The starting design is a 74-residue minibinder that lays its second and third helices against hypoxanthine phosphoribosyltransferase from a Saprospiraceae bacterium.

Target: MIEIQLVDKKFQLFIPNARILDKIDELAQQINRAYSGQQLEILVLLDGAKMFADTILPRLKFNYNAHYQQVKSYQGMHSGGAIQFDREFLNQFKGKNLLILEDIVDTGNTLKHLSTVLMAQNLEQLAIATLLYKPRQMKHSIPLNFIGFEIGPEFVVGFGMDYNECGRELKDIYHLKSQ

Starting design: MSLFERLFEKFFEEIKNEDVKFFLIAYFEDMEEVAEEEDLNEKQIKNFLRVFIRFARGYVKIFDEKFGKKRRKQ

The binder's helices cover the target helix bearing Thr116, Met119 and Ala120, the loop and strand that follow, and a loop around target Pro143. Every structure and outcome here is a model's prediction, not a laboratory measurement. Each candidate makes changes to the reference, the best binder so far.

Val51Trp enlarges a third-helix residue resting against target Met119 and Leu123. The binder bearing it is predicted to underperform the reference. Tryptophan keeps both partners, but binder Met31, Leu40 and Phe48 lose contacts with the target helix, suggesting that the bulky ring displaces its neighbours.

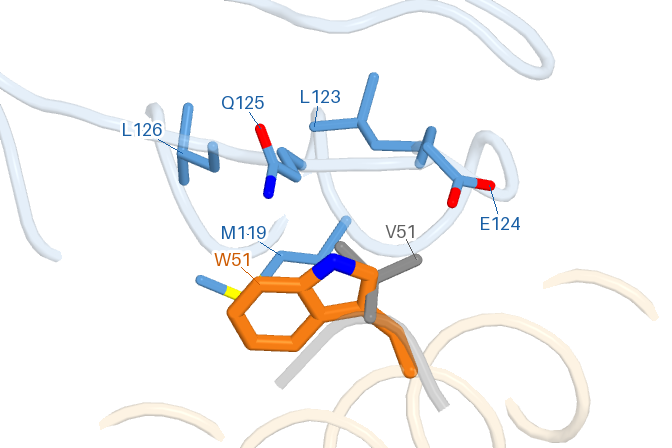
Val51Trp beside target Met119 and Leu123, with the old side chain gray, the new one orange and target residues blue. Each close-up shows one of several predicted models, with close polar atoms joined by dashes; the text follows the consensus of the predictions, so the two can differ.

Arg50Gln/Arg54Tyr/Tyr59Phe alters the third helix. Arg50 hydrogen-bonds to target Asn122 and the Leu123 backbone, Arg54 forms a salt bridge with target Glu124, and Tyr59 touches target Pro143. Predicted binding strength shrinks sharply, and no reliable pose emerges. Losing the arginines' charge and long reach is a plausible cause, though no change is isolated.

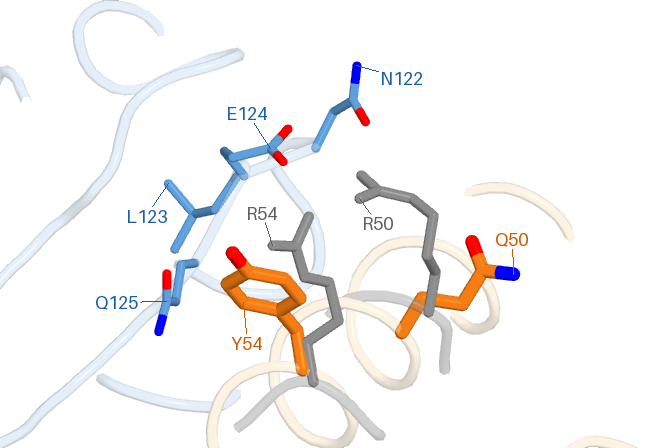
Arg50Gln and Arg54Tyr overlaid on the reference pose, near target Asn122, Leu123 and Glu124.

Ala35His/Ile62Val changes a second-helix alanine that grazes target Thr116 and a third-helix isoleucine against target Asn145. This variant is predicted to bind far less strongly than the reference, with no dependable placement. Histidine may be too large for the alanine's space.

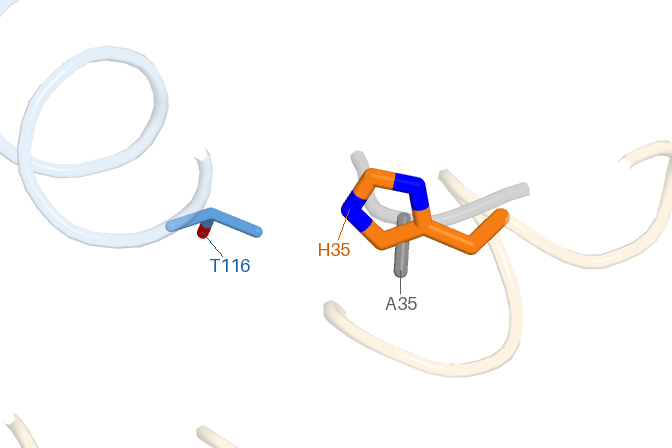
Ala35His overlaid on the reference pose, beside target Thr116.

Phe48Glu replaces a third-helix ring that covers target Thr116 and Met119, at a position whose backbone also hydrogen-bonds to that methionine's backbone. Per the model, binding moves steeply downward and the pose becomes uncertain. Burying a negative charge against this largely nonpolar patch is probably costly.

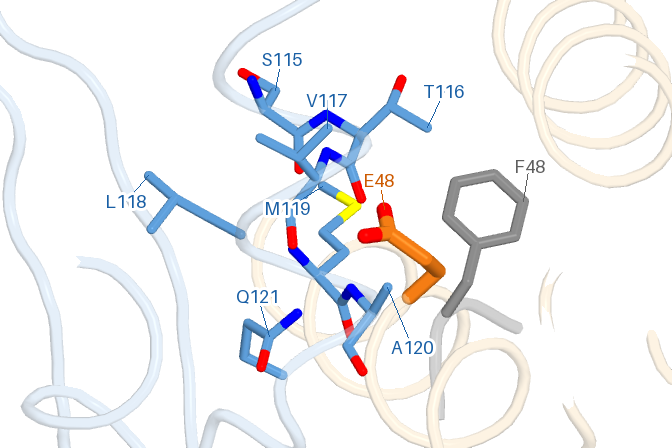
Phe48Glu overlaid on the reference pose, near target Thr116, Met119 and Ala120.

Val51Ser puts a small polar residue where valine meets target Met119 and Leu123. In the prediction, it performs about like the reference, which stays. Serine hydrogen-bonds to the backbone of target Met119, Asn122 and Leu123, while binder Arg54 takes over Arg50's bonds. These gains may just offset the lost nonpolar surface.

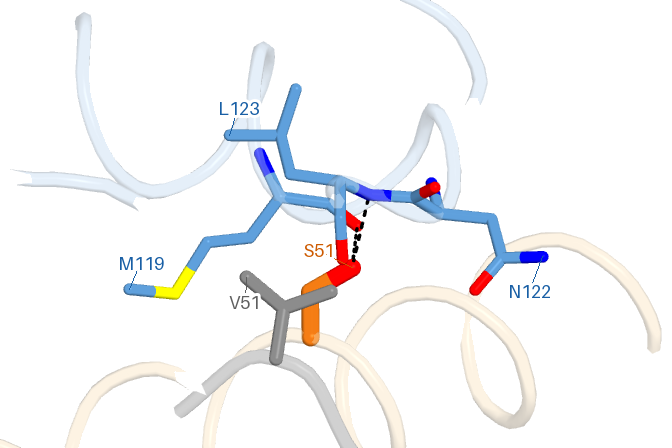
Val51Ser with target Met119, Asn122 and Leu123.

Phe48Glu/Phe55Pro/Lys66Phe combines the glutamate at 48 with changes farther along the third helix. Phe55 contacts target Met119, Leu126, Ala127 and Pro143, while Lys66 only brushes target Ile147. Computed binding weakens greatly, leaving no trustworthy pose. The glutamate alone could account for this, and proline tends to break helices.

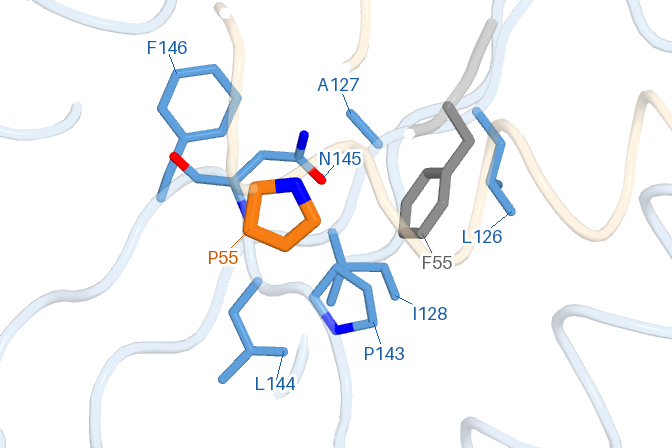
Phe55Pro overlaid on the reference pose, near target Leu126, Ala127 and Pro143.

Leu40Asn changes a residue that touches target Ala120 from the loop between the binding helices. The variant is expected to bind far less strongly, and the model cannot place it reliably. Val51Ser loses the same contact harmlessly, so the leucine may matter more for holding the binder's shape.

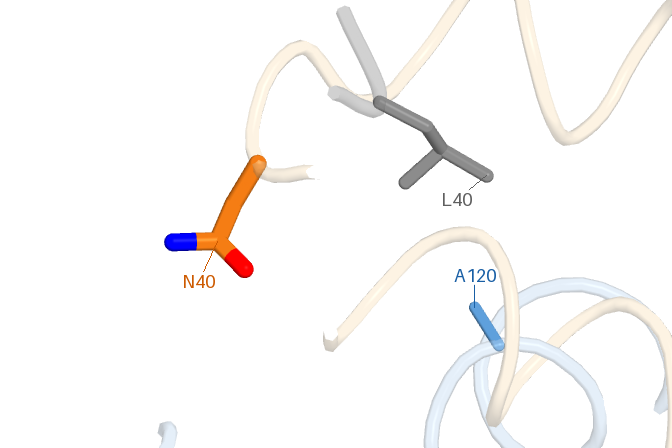
Leu40Asn overlaid on the reference pose, beside target Ala120.

Asn47Phe replaces a third-helix amide that hydrogen-bonds to the backbone of target Ala120 and touches target Asn122. Modelled binding falls far below the reference, without a settled pose. The end of the target helix likely needs a compact hydrogen-bonding partner, which phenylalanine cannot be.

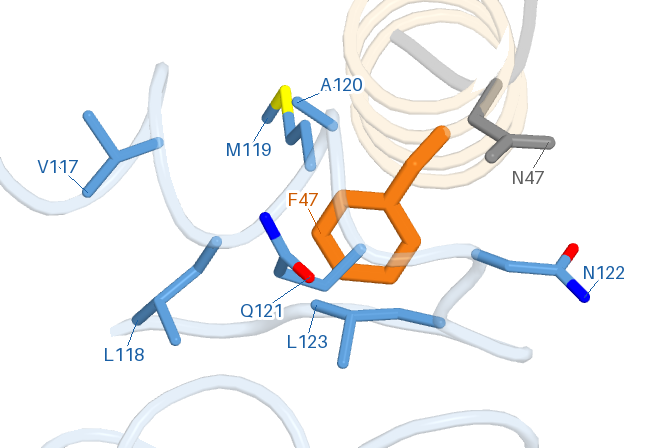
Asn47Phe overlaid on the reference pose, near target Ala120, Gln121 and Asn122.

Phe52Asp/Phe55Ile removes third-helix rings that both touch target Met119, with Phe55 also reaching target Leu126, Ala127 and Pro143. This binder is predicted to underperform the reference badly, and its position is unresolved. A charge beside the methionine could be responsible, as could a poorly fitting branched isoleucine.

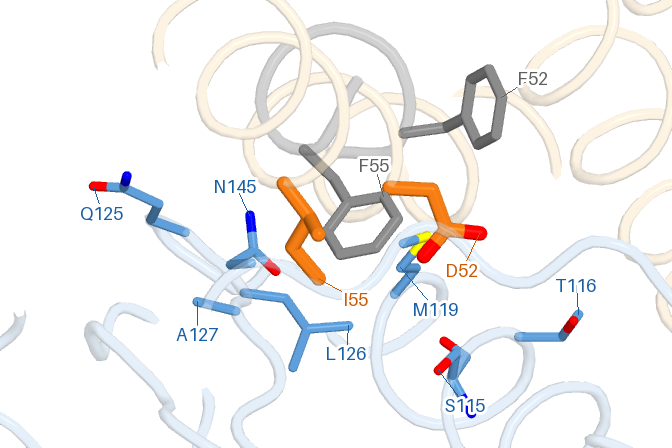
Phe52Asp and Phe55Ile overlaid on the reference pose, near target Met119, Leu126 and Ala127.

Phe48Ser swaps the ring over target Thr116 and Met119 for a small neutral side chain. Predicted binding strength persists at about the same level, so the reference stays. Serine still touches Met119 and adds a hydrogen bond to the backbone of target Ala120. The ring thus appears dispensable, pointing to charge as glutamate's problem.

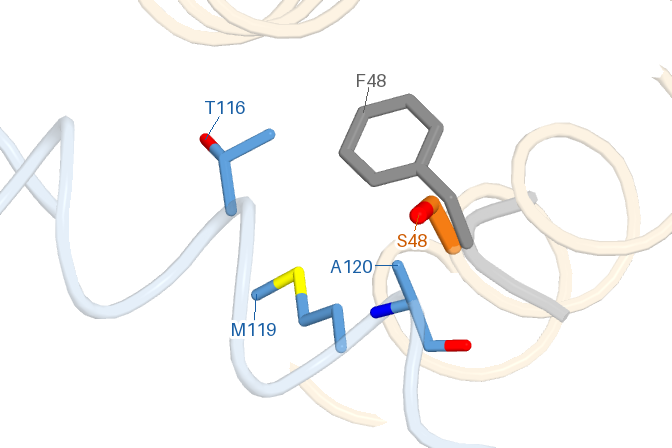
Phe48Ser with target Thr116, Met119 and Ala120.

Phe55His alters the ring lying among target Met119, Leu126, Ala127 and Pro143. The variant is predicted to bind more strongly and becomes the reference. Histidine gives up Leu126 and Ala127, keeps the other contacts and hydrogen-bonds to the Pro143 backbone. A polar ring probably suits a spot that mixes nonpolar surface with accessible backbone.

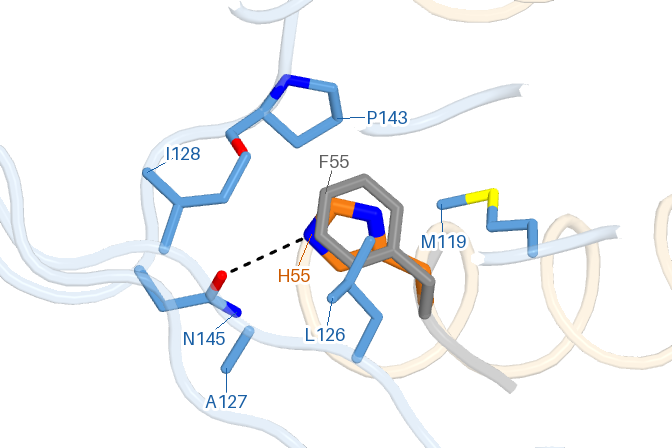
Phe55His among target Met119, Leu126, Pro143 and Asn145.

Glu38Gly/Asn47Gln/Phe48Leu changes residues facing the target helix. Second-helix Glu38 hydrogen-bonds to target His113, Asn47 bonds to the target Ala120 backbone, and Phe48 covers target Thr116 and Met119. Per the model, binding drops steeply, with no credible pose. Glycine may loosen the binder's helix, or glutamine may overshoot the asparagine's bond.

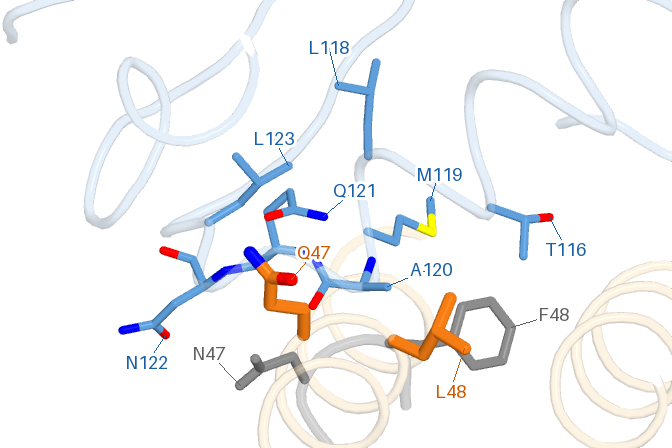
Asn47Gln and Phe48Leu overlaid on the reference pose, near target Thr116, Met119 and Ala120.

Tyr27Phe/Leu40Met/Arg54Leu affects second-helix Tyr27, against target Ser141, Ile142 and Pro143, along with Leu40 by target Ala120 and Arg54, paired with target Glu124. The binder is predicted to fall far short of the reference and has no reliable placement. Losing the salt bridge is one possible cause, but disturbing Leu40 is another.

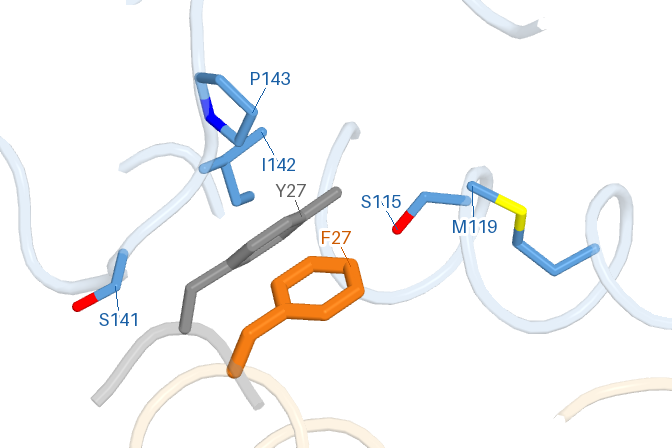
Tyr27Phe near target Ser141, Ile142 and Pro143.

Glu33Ile/Phe52Met/Gly58Leu changes second-helix Glu33, salt-bridged to target Lys112, and Phe52, which now only skims target Met119. Third-helix Gly58 has no lasting target contact. Predicted binding strength grows, and all three changes enter the reference. Ile33 loses the bridge and Met52 remains peripheral, but Leu58 reaches target Gln125 and Asn145, while binder Tyr59 and Ile62 gain target Leu144 and Phe146. Leucine may fill a gap and steady the helix, though its share cannot be separated.

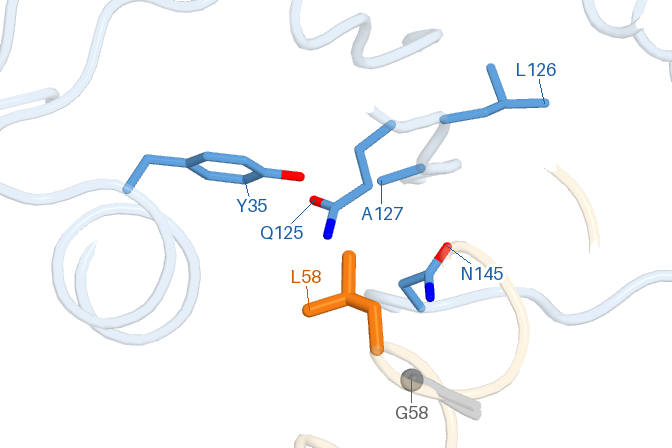
Gly58Leu with target Gln125, Leu126 and Asn145.

Asp39Gly alters a binder loop residue with no persistent target contact. The variant is expected to bind far less strongly, and its pose is uncertain. Interface contacts do not explain this; glycine may make the loop too flexible.

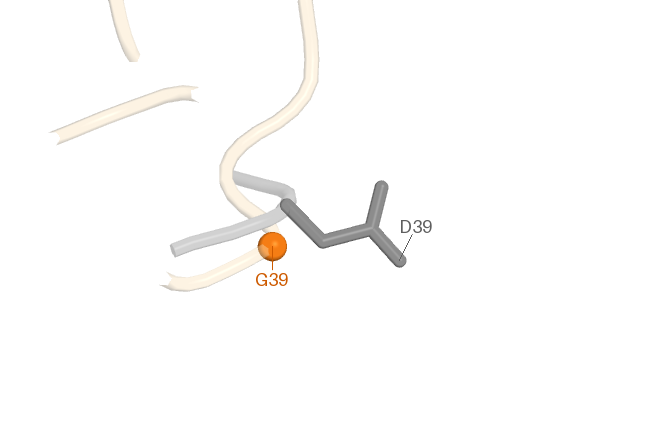
Asp39Gly overlaid on the reference pose, with no target residue close enough to show.

Glu29Asp/Asp30Glu exchanges neighbouring acids in the second helix. Glu29 has no stable target contact, and Asp30 now only grazes target His140 and Ser141. Modelled binding moves upward, and both changes join the reference. Asp29 stays off the target, while Glu30 hydrogen-bonds to His140 and the Ser141 backbone. Its extra reach is the likely benefit, although it is not tested alone.

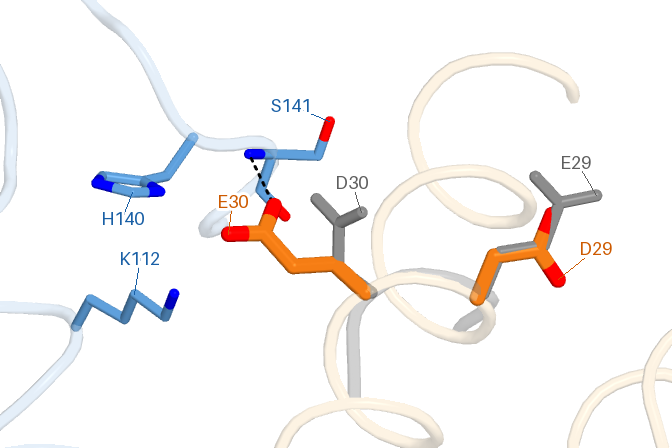
Glu29Asp and Asp30Glu, with target Lys112, His140 and Ser141.

Glu38Leu/Asn47Gln/Ile62Val replaces Glu38, now against target Thr116, Asn47, bonded to the target Ala120 backbone, and Ile62, against target Asn145 and Phe146. This binder is predicted to underperform the reference by a wide margin, with no dependable pose. Glutamine at 47 is again suspect, but both candidates carrying it also lose Glu38.

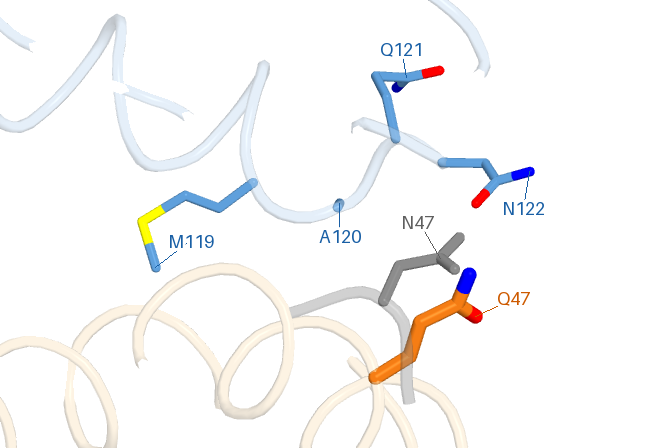
Asn47Gln overlaid on the reference pose, near target Ala120, Gln121 and Asn122.

Phe48Met/Ala56Gly/Ile62Val lies within the third helix. Phe48 covers target Thr116, Met119 and Ala120, Ala56 has no regular target contact, and Ile62 meets target Asn145 and Phe146. Computed binding strength holds roughly level, so the reference stays. Met48 retains only Met119 and Val62 only Phe146, while new contacts from binder Tyr27, Met31 and Leu58 may compensate. Valine's tolerance here suggests that the accompanying changes drive its earlier losses.

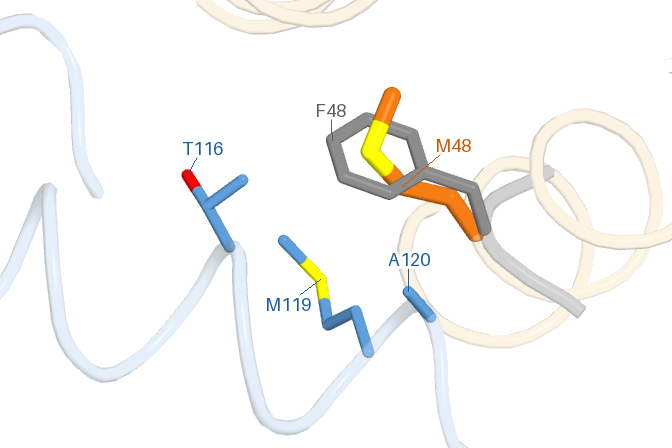
Phe48Met with target Thr116, Met119 and Ala120.

The best design overall carries Glu29Asp/Asp30Glu/Glu33Ile/Phe52Met/Phe55His/Gly58Leu. It is predicted to bind far better than the start, with a confidently modelled interface.

Final design: MSLFERLFEKFFEEIKNEDVKFFLIAYFDEMEIVAEEEDLNEKQIKNFLRVMIRHARLYVKIFDEKFGKKRRKQ

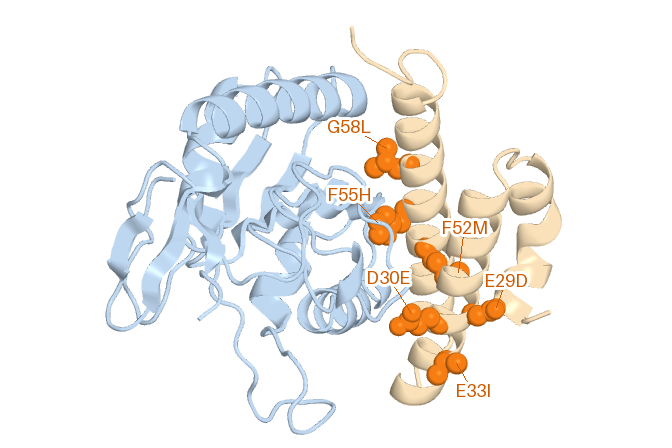
The final complex, with the target pale blue, the binder pale orange and side chains that differ from the start as orange spheres.

The predictions favor uncharged side chains around target Met119, which binder positions 31, 48, 51 and 52 surround. Position 48 accepts phenylalanine, serine or methionine but not glutamate, while 51 suits valine or serine better than tryptophan. Along the adjoining target loop they favor keeping hydrogen-bond donors: Asn47 for the Ala120 backbone and, on less direct evidence, Arg50 for Asn122 and Arg54 for Glu124.

Around target Pro143, the favored design keeps aromatic residues at binder positions 23, 27 and 59 and places histidine at 55, where it ends up hydrogen-bonding to both the Pro143 backbone and target Asn145. Histidine has the clearest support, with leucine at 58 and glutamate at 30, reaching target His140, each backed as part of a group. The predictions disfavor bulk at 47 and probably 35, and they favor leaving the binder's Asp39 and Leu40 intact, even though this loop has little contact with the target.